The target was a protein with a TetR-type helix-turn-helix domain, a fold best known from bacterial transcription regulators that bind DNA. No binding experiment stands behind what follows: the complexes and the effects of each change were all computed by a structure prediction model.

Target sequence: MAEDTRRRLIDGAIETVRRNGIAGTSARTVAATAGVNQALVFYHFGSVADLLSEACRVATAENVERYHEQFAAVRTLRELLVLGRELHTDQRDRGNVTLLAQMLAGAQADERLAAATRDAIGLWVREIEAVLRRVVTGSPIEPVVDVTGLAHAVSAAFVGMELFEAVDPAGSSAALDALDRLGILLEVADELGPVASSALRRRIRSATAGQN

The binder was an antibody Fv, a VH paired with a VL, and residues are numbered sequentially along each chain as shown.

Starting VH and VL: VH: EVQLQESGPSLVKPSQTLSLTCSVTGDSDTYRLLSWIRKFPGNKLEYMGYIILFDVTKYHPSLKSRISITRDTSKNQYYLQLNSVTTEDTATYYCARRQLAYWGQGTSVTVSS VL: DIVLTQSPATLSVTPGDSVSLSCRASQSVSKYLHWYQQKSHESPRLLIKYASTLVSGIPSRFSGSGSGTDFTLSINSVETEDFGMYFCQQDKQNLYTFGGGTKLEIK

Structure prediction before any mutation:
Amino acid sequence: MAEDTRRRLIDGAIETVRRNGIAGTSARTVAATAGVNQALVFYHFGSVADLLSEACRVATAENVERYHEQFAAVRTLRELLVLGRELHTDQRDRGNVTLLAQMLAGAQADERLAAATRDAIGLWVREIEAVLRRVVTGSPIEPVVDVTGLAHAVSAAFVGMELFEAVDPAGSSAALDALDRLGILLEVADELGPVASSALRRRIRSATAGQN
Amino acid sequence: EVQLQESGPSLVKPSQTLSLTCSVTGDSDTYRLLSWIRKFPGNKLEYMGYIILFDVTKYHPSLKSRISITRDTSKNQYYLQLNSVTTEDTATYYCARRQLAYWGQGTSVTVSS
Amino acid sequence: DIVLTQSPATLSVTPGDSVSLSCRASQSVSKYLHWYQQKSHESPRLLIKYASTLVSGIPSRFSGSGSGTDFTLSINSVETEDFGMYFCQQDKQNLYTFGGGTKLEIK
């Protein structure tokens, strides 16, 4: 069936990129991995790049779905960091850190791969943004926080730490510990009484007034 | 709150196509993964497959020649088709969402002459 | 394809007994193993996620343990409402699989 063949090609493309890298990925190698005729790559997707682009988006959507309920349950930055550590371990065990590295590398030279990788990362950013919006709403820092911008920054930092872990595990651990300390500060700010919270908000407004 | 409701015929003749609908309410995220599962009379569960973003599907290998999962985003509905059914396809059919945390109530389907 | 083998197939007990149900995977599923209860005429209900995390609203007499290939669901002091089918399920792979089930029945 056409659906089965499209799915086998998507799965085959992902496995081929993990095993051979972007440089070793072609209609032939993908089709061999998928167990189908290589002409079907062009029939169903038009090109190898379009197949890789679709595969990247679909694989990421499937991975984000695994964590959607866990993201929805997060109420603090520290809980987000705990989930991030669990997510990293799972993604590494599934070979997805390698896949991400290869797609980011391919994105430097191919605009279709760049668009697909941006869309895929955007799915994670959307989950993180929803968490940050819940965490930041009502806190003393709310007026100075660009939630969308922070979601991108957190996502980029996490991607960076995932990629760096293979070469500097201690540095990656230290980065996560530093982020955890910032989460503690936000929790302390959220626990302030009305007088202290008002004073903190006033100080934050004063500190940011020169930036306008 | 997410609610899922299966609907379709309770009796289907052998060699026909079984067609079921899953209607989803209380969840505006129509692109999230939707799964179909069935329970056989002997209480064995079988994960049949799913549909996700971009209408990409994955099916249990024993079913992939006969199964089709589709959706209509305008109606927030998902569809299961199982071709060329036999009495061995007699089961209770479920749709489920969010890592199988939310299940429909199930619809019993009998395949007999 | 990851095969989950549950044992025993049937467990006959008296209310108040404590029991353990086994699930073994044909290859490692890490912590990606979940437990469901299905009573007669009901849909499956998620009890334990990620091998050992109790789902909100599930009685504390239920607990889960294990990692990799060997998993256990424990029920401390079975109550009459606990009789029914119990299934393990893996989501290590995107195509989920279920164990064959354990029927918990009154002796």
């Amino acid at each position: 069936m056409a659906e089965d063949t499209r799915r086998r090609l998507i799965d085959g493309a992902i496995e081929t990129v993990r095993r051979n890298g972007i440089a070793g990925t072609s209609a032939r190698t993908v089709a061999a991995t998928a167990g189908v005729n290589q002409a079907l790559v062009f029939y169903h997707f038009g090109s190898v790049a379009d197949l890789l682009s679709e595969a990247c988006r679909v694989a990421t959507a499937e991975n984000v779905e695994r964590y959607h309920e866990q993201f929805a349950a997060v109420r603090t930055l520290r809980e987000l960091l705990v989930l991030g550590r669990e997510l990293h371990t799972d993604q590494r065990d599934r070979g997805n850190v390698t896949l991400l590295a290869q797609m980011l590398a391919g994105a430097q030279a191919d605009e279709r791969l760049a668009a697909a990788t941006r869309d895929a990362i955007g799915l994670w950013v959307r989950e993180i943004e929803a968490v940050l919006r819940r965490v930041v709403t009502g806190s003393p820092i709310e007026p100075v926080v660009d939630v969308t911008g922070l979601a991108h920054a957190v996502s980029a930092a996490f991607v960076g730490m995932e990629l760096f872990e293979a070469v500097d595990p201690a540095g990656s651990s230290a980065a996560l510990d530093a982020l955890d300390r910032l989460g503690i500060l936000l929790e302390v700010a959220d626990e302030l009484g009305p007088v202290a919270s008002s004073a903190l908000r006033r100080r934050i407004r004063s500190a940011t007034a020169g930036q306008n | 709150e997410v609610q899922l409701q299966e609907s379709g015929p309770s009796l289907v003749k052998p060699s026909q196509t079984l067609s079921l609908t899953c209607s989803v309410t209380g969840d505006s995220d129509t692109y999230r993964l939707l799964s179909w599962i069935r329970k056989f009379p002997g209480n064995k569960l079988e994960y049949m497959g799913y549909i996700i973003l971009f209408d990409v599907t994955k099916y249990h290998p024993s079913l992939k020649s006969r199964i089709s999962i589709t959706r209509d985003t305008s109606k927030n509905q998902y569809y299961l088709q199982l071709n060329s059914v036999t009495t061995e396809d007699t089961a209770t059919y479920y749709c489920a969402r969010r890592q199988l945390a939310y299940w429909g109530q199930g619809t019993s389907v009998t395949v007999s002459s | 394809d990851i095969v989950l083998t549950q044992s025993p197939a049937t467990l006959s007990v008296t209310p108040g007994d404590s029991v353990s149900l086994s699930c073994r995977a044909s290859q490692s599923v890490s912590k990606y193993l979940h437990w469901y209860q299905q009573k007669s005429h009901e849909s499956p209900r998620l009890l334990i996620k990620y091998a050992s995390t109790l789902v909100s609203g599930i009685p504390s007499r239920f607990s889960g343990s294990g990692s990799g290939t060997d998993f256990t669901l424990s029920i401390n002091s079975v109550e009459t409402e606990d009789f029914g089918m119990y299934f393990c399920q893996q989501d290590k792979q995107n195509l989920y699989t279920f164990g064959g089930g354990t029927k918990l029945e009154i002796k």

The modelled site lay almost entirely on target helices and was rich in charge. Acidic residues (E62, E65, E69, E86, D90, E127) alternated with basic ones (R7, R57, R66, R94), with small nonpolar patches at V58, A61 and L123. In the starting model, VH R32 formed salt bridges with target E65 and E127, and VH R98 formed one with E69. VH Y50 hydrogen-bonded to R7 and E62, while VH I52, L53, F54 and V56 covered the ground around R57, V58, A61 and E62. On the VL side, K31 paired with E86, Y50 with Q70 and Y32 with D90, and the CDR-L3 residues K92 and N94 reached R66, R94 and E62.

The first variant combined two substitutions, VH V56I in CDR-H2 and VL Y50H in CDR-L2. Its predicted affinity was far lower, and the parent was kept. In the parent, V56 touched target R7, I10 and V58, and VL Y50 hydrogen-bonded to Q70 and lay against it. The model gave no reliable placement for the variant, so its new contacts cannot be read. Isoleucine is bulkier than valine and histidine smaller than tyrosine, and either change might have disturbed the fit; the pair does not show which.

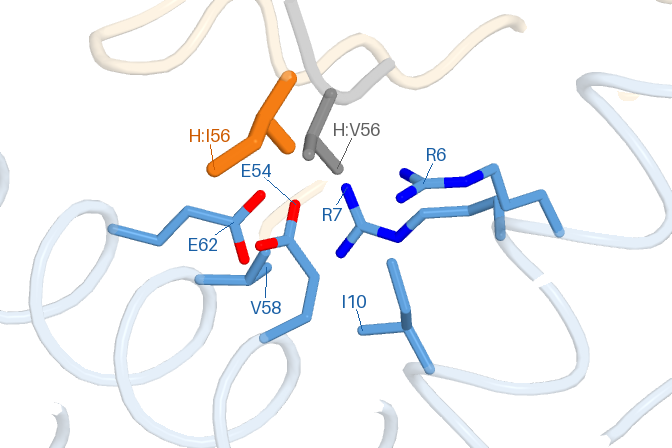
Close-up of VH V56I with target residues R6, R7, I10, E54, V58 and E62; the old side chain is gray, the new one orange and the target blue. Here and below, any dashes link polar atoms that lie close in one sampled model; the discussion ignores those that don't recur across predictions.

The next variant carried VL N94M, in CDR-L3. Predicted binding was much weaker, and the parent stayed in place. N94 had hydrogen-bonded to target E62 and R66 and rested against E62. Methionine cannot make asparagine's polar contacts, but the variant's position was not predicted with confidence, so the cause of so large a drop remained open.

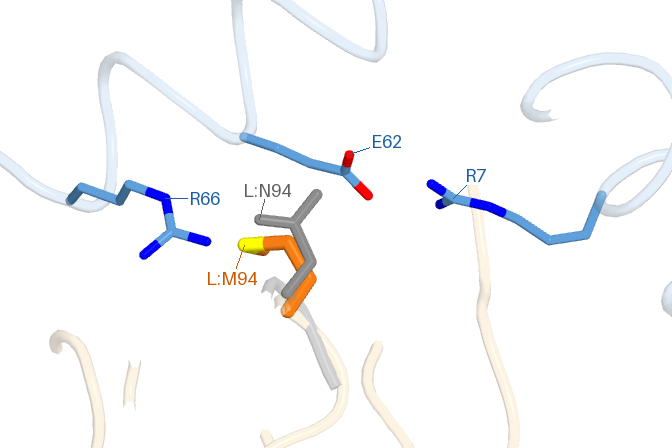
Close-up of VL N94M, laid onto the earlier design's pose, with target residues R7, E62 and R66.

Two substitutions came together in the following variant: VH L53I in CDR-H2 and VL K92Y in CDR-L3. The combination was computed to be favorable, and it became the new parent. VH L53 had covered target A61, whereas I53 only grazed it. At VL 92, the backbone hydrogen bonds to R66 and R94 survived, and tyrosine lay against R94 as lysine had. Two hydrogen bonds disappeared elsewhere, from VH Q99 to the backbone of R66 and from VL Y32 to D90. An aromatic ring is often a good partner for an arginine, which may have helped, but the two changes were not separated.

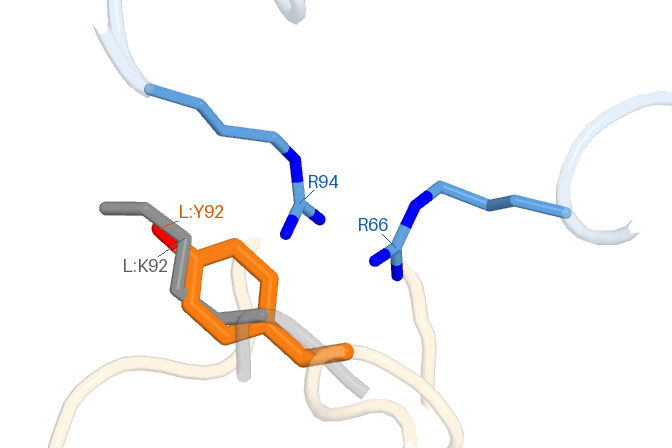
Close-up of VL K92Y with target residues R66 and R94.

VH I53S then exchanged a nonpolar side chain in CDR-H2 for a small polar one. Predicted affinity was essentially unchanged, and the parent was retained. Both I53 and S53 made only marginal contact with target A61, though VH Q99 regained its hydrogen bond to the backbone of R66. A side chain touching so little of the target probably had little to lose.

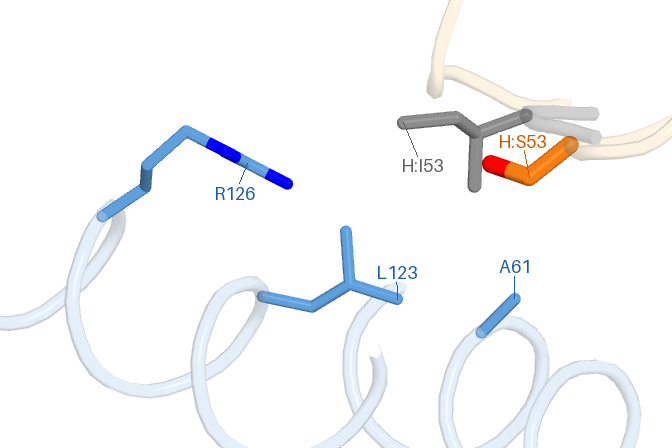
Close-up of VH I53S with target residues A61, L123 and R126.

With VL N94D, CDR-L3 gained a negative charge. Predicted binding was about as strong as the parent's, and the parent was not replaced. Asparagine's hydrogen bonds to target E62 and R66 gave way to a salt bridge with R66, but aspartate also sat near the like-charged E62. VL Y32 recovered its hydrogen bond to D90. The attraction to R66 and the repulsion from E62 may roughly have cancelled.

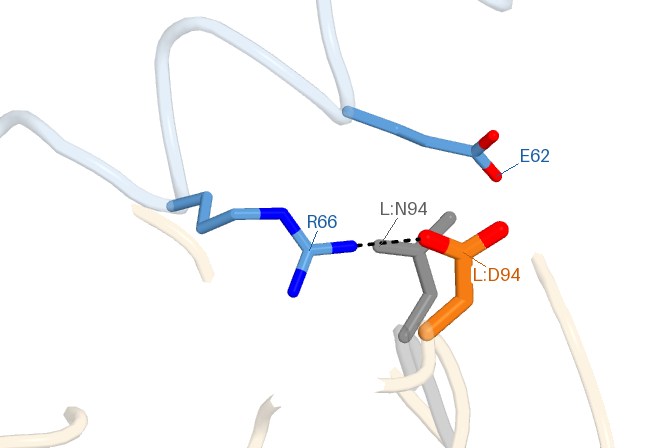
Close-up of VL N94D with target residues E62 and R66.

VL Y92D placed an acid at the neighboring CDR-L3 position. It was computed to be strongly unfavorable, and Y92 remained in the parent. That tyrosine lay against target R94 while its backbone hydrogen-bonded to R66 and R94. An acid beside two arginines might look attractive on charge alone, yet the model found no dependable placement for it. Loss of the aromatic ring is a plausible reason, though no new contacts were available to confirm it.

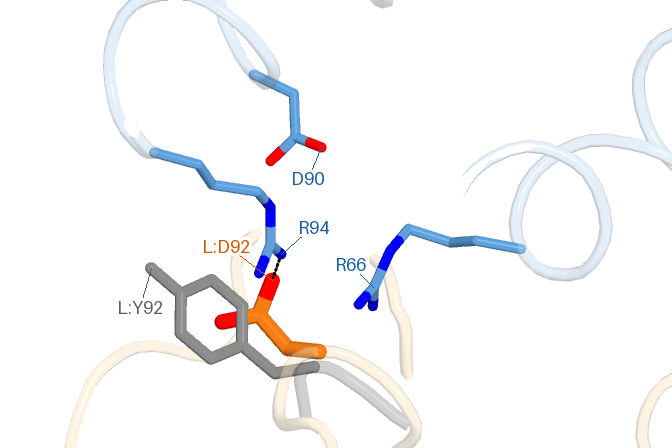
Close-up of VL Y92D with target residues R66, D90 and R94.

Another double variant joined VH L33F in CDR-H1 to VH K58L in CDR-H2. Its predicted affinity was far lower, so neither substitution was carried forward. L33 had rested against target E65, and K58 against R7 despite their like charges. No trustworthy arrangement was predicted for the variant. Phenylalanine is larger than leucine, and leucine lacks lysine's charge, but the result cannot be assigned to either change.

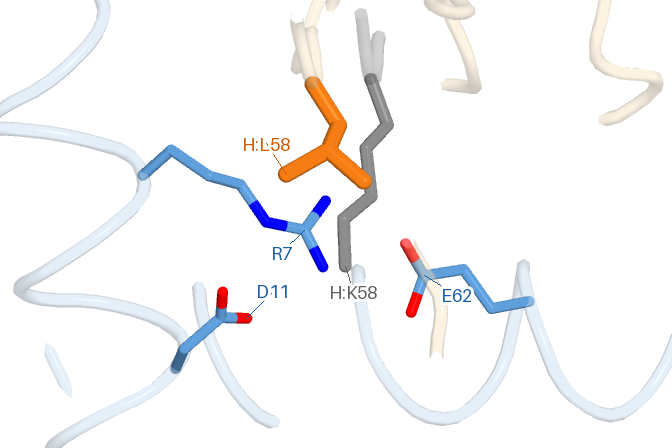
Close-up of VH K58L with target residues R7, D11 and E62.

In CDR-H3, VH R98H replaced arginine with histidine. There was no clear change in predicted binding, and the parent stood. R98 in this parent made only a glancing contact with target H68. H98 instead hydrogen-bonded to both the side chain and the backbone of E65 and lay against E65, R66 and E69. VL Y32 also came to rest on R66, while VH Y59 lost its hydrogen bond to E3. The contacts do not explain why this richer local network brought no predicted gain.

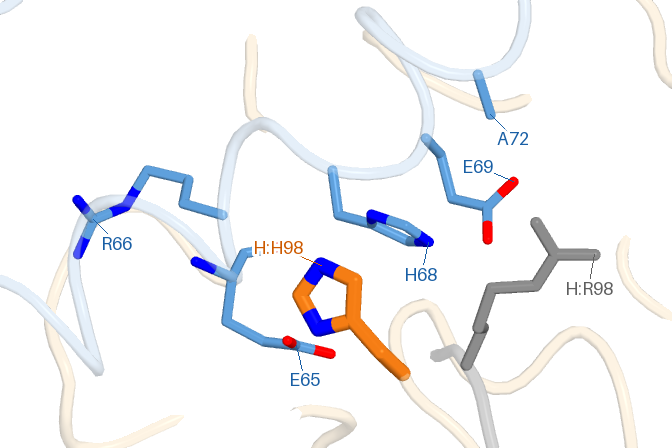
Close-up of VH R98H with target residues E65, R66, H68, E69 and A72.

VH Y50W and VH F54Y altered two aromatic residues of CDR-H2 at once. Predicted binding was much weaker, and the parent kept both original residues. Y50 had hydrogen-bonded to target E62 and lain against it, and F54 had covered R57. The variant's pose was too uncertain to show what replaced these contacts. Tryptophan is bulkier than tyrosine and lacks its phenol hydroxyl, while F54Y adds a polar group; the joint result does not separate them.

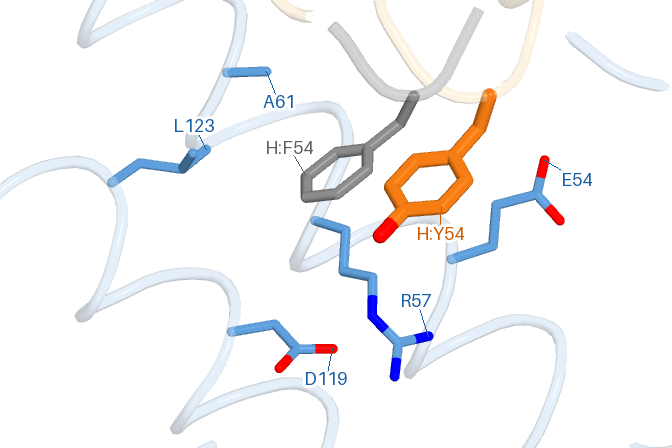
Close-up of VH F54Y with target residues E54, R57, A61, D119 and L123.

VH T30P changed a CDR-H1 residue. Its predicted affinity was higher, and it became the parent. Neither T30 nor P30 held a steady contact with the target, and VH Y59 even lost its hydrogen bond to E3. The contacts therefore do not account for the gain; proline's rigidity may have favored a suitable loop shape, but that is only an inference.

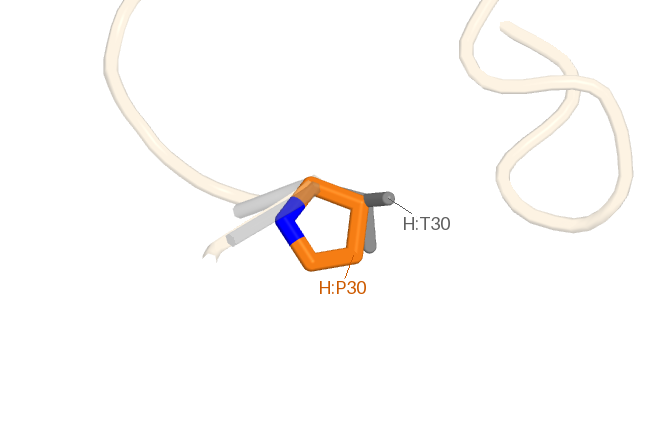
Close-up of VH T30P, with no target residue close enough to be drawn.

VH Y50F removed just the hydroxyl from the CDR-H2 tyrosine. This was computed to be highly unfavorable, and Y50 was kept. In the parent, Y50 hydrogen-bonded to target E62 and lay against it. Phenylalanine preserves the ring but cannot make that hydrogen bond, which suggests that the hydroxyl mattered, although the variant itself was not placed reliably.

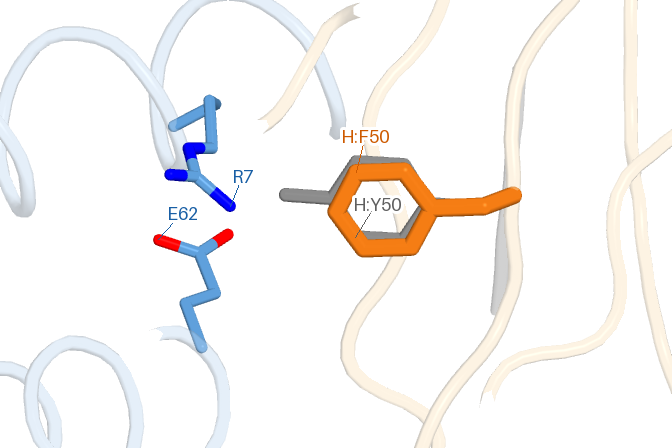
Close-up of VH Y50F, laid onto the earlier design's pose, with target residues R7 and E62.

VH D29S exchanged an acid in CDR-H1 for a small neutral residue. Predicted binding was weaker, and the parent was unchanged. D29 had formed a salt bridge with target R126, whereas S29 held no steady contact. VH F54 also lost its contact with L123. Meanwhile VH Y59 regained its hydrogen bond to E3 and lay against it, and VH R98 gained one to H68. Loss of the opposite charge facing R126 is the likeliest reason, since those gains did not compensate.

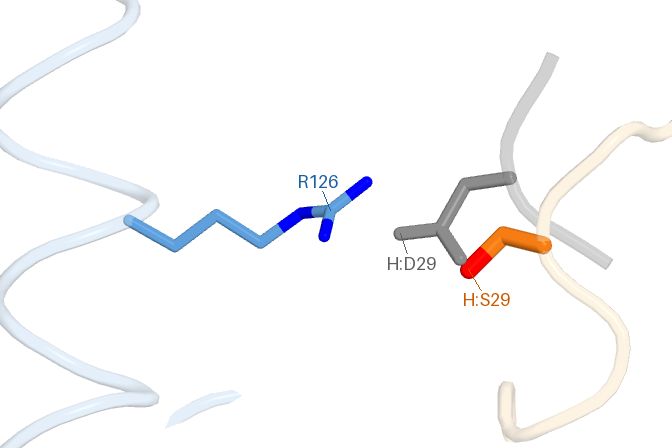
Close-up of VH D29S with target residue R126.

VL N94L put a branched nonpolar side chain into CDR-L3. Predicted affinity was higher, and L94 entered the parent. The hydrogen bonds from N94 to target E62 and R66 were gone, but leucine lay across E62, E65 and R66, and VH F54 gained contact with A61. The broader contact, perhaps with the nonpolar parts of those charged side chains, may have outweighed the lost polar bonds. Since N94M had fared badly in an earlier parent, nonpolar character alone was evidently not enough.

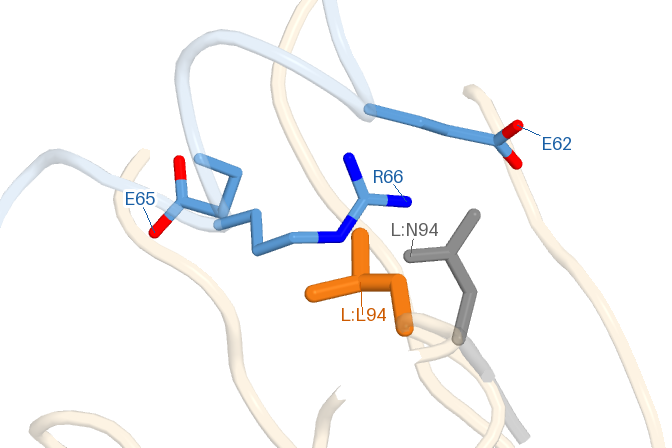
Close-up of VL N94L with target residues E62, E65 and R66.

VH V56Q introduced a polar side chain into CDR-H2. It was computed to be unfavorable, and V56 stayed. The valine had rested against target V58 and E62; glutamine touched I10 and V58 and hydrogen-bonded to E54. VH D29 regained its salt bridge with R126, Y31 met L123, and Q99 hydrogen-bonded to the backbone of E69. Against this, VH I52 lost E65, I53 lost L123 and F54 lost A61. A polar side chain was probably a poorer match for the nonpolar V58.

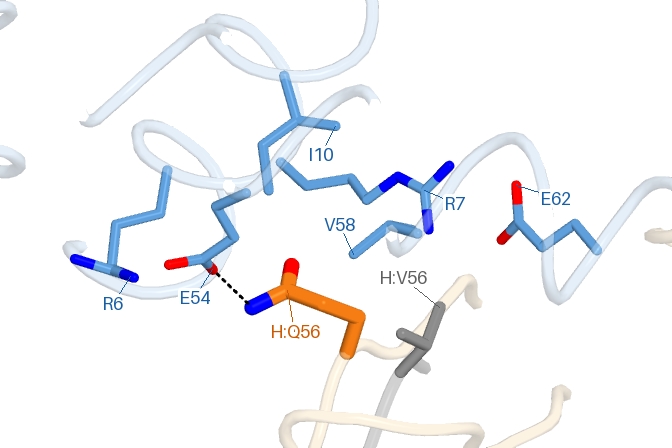
Close-up of VH V56Q with target residues R6, R7, I10, E54, V58 and E62.

VL L94R replaced the CDR-L3 leucine with a long, positively charged side chain. Predicted binding was far weaker, and the parent retained L94. Leucine had covered target E62, E65 and R66. Arginine formed a salt bridge with D90 but also crowded the like-charged R66. The whole pose shifted, and VH L33 lost its backbone hydrogen bond to E65, I52 its contact with E65, and I53 its contact with L123. Repulsion from R66 offers a plausible explanation.

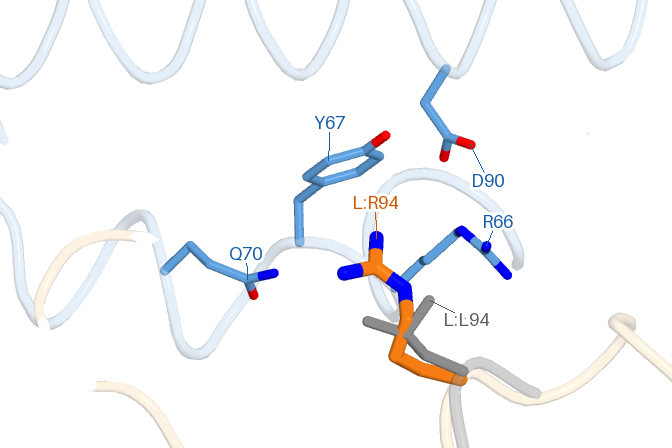
Close-up of VL L94R, the old binder laid onto the new pose, with target residues R66, Y67, Q70 and D90.

The best design overall was therefore the parent carrying VH T30P and L53I with VL K92Y and N94L. Its predicted affinity was far higher than that of the starting Fv.

Final VH and VL: VH: EVQLQESGPSLVKPSQTLSLTCSVTGDSDPYRLLSWIRKFPGNKLEYMGYIIIFDVTKYHPSLKSRISITRDTSKNQYYLQLNSVTTEDTATYYCARRQLAYWGQGTSVTVSS VL: DIVLTQSPATLSVTPGDSVSLSCRASQSVSKYLHWYQQKSHESPRLLIKYASTLVSGIPSRFSGSGSGTDFTLSINSVETEDFGMYFCQQDYQLLYTFGGGTKLEIK

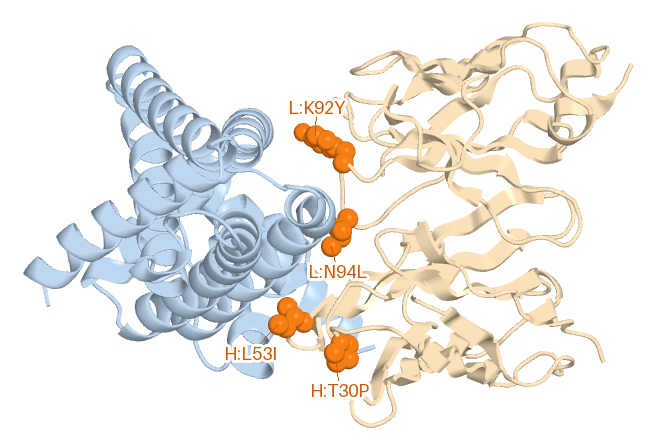
The whole final complex, with the target pale blue, the binder pale orange and the side chains that differ from the start shown as orange spheres.

In sum, the predictions favored a binder that matched the charges of this helical surface and filled the small nonpolar gaps between them. In the final model, VH R32 met target E65 and E127, VH R98 met E69, and VL K31 met E86, so basic side chains suited those places, although histidine at VH 98 was predicted to do about as well. VH 50 called for tyrosine: removing its hydroxyl alone was heavily penalized. VH 56, near V58, favored a compact nonpolar residue over glutamine, while the case against isoleucine there was clouded by its partner change. VH 53 tolerated either isoleucine or serine.

In CDR-L3, tyrosine at VL 92 was preferred to aspartate beside R66 and R94, though its advantage over lysine was seen only alongside VH L53I. At VL 94, leucine was favored, asparagine and aspartate were acceptable in an earlier parent, and methionine and arginine were best avoided. An acid at VH 29 appeared helpful, even though its salt bridge with R126 was not a constant feature of the models. Proline at VH 30 was also favored, for reasons the contacts do not reveal.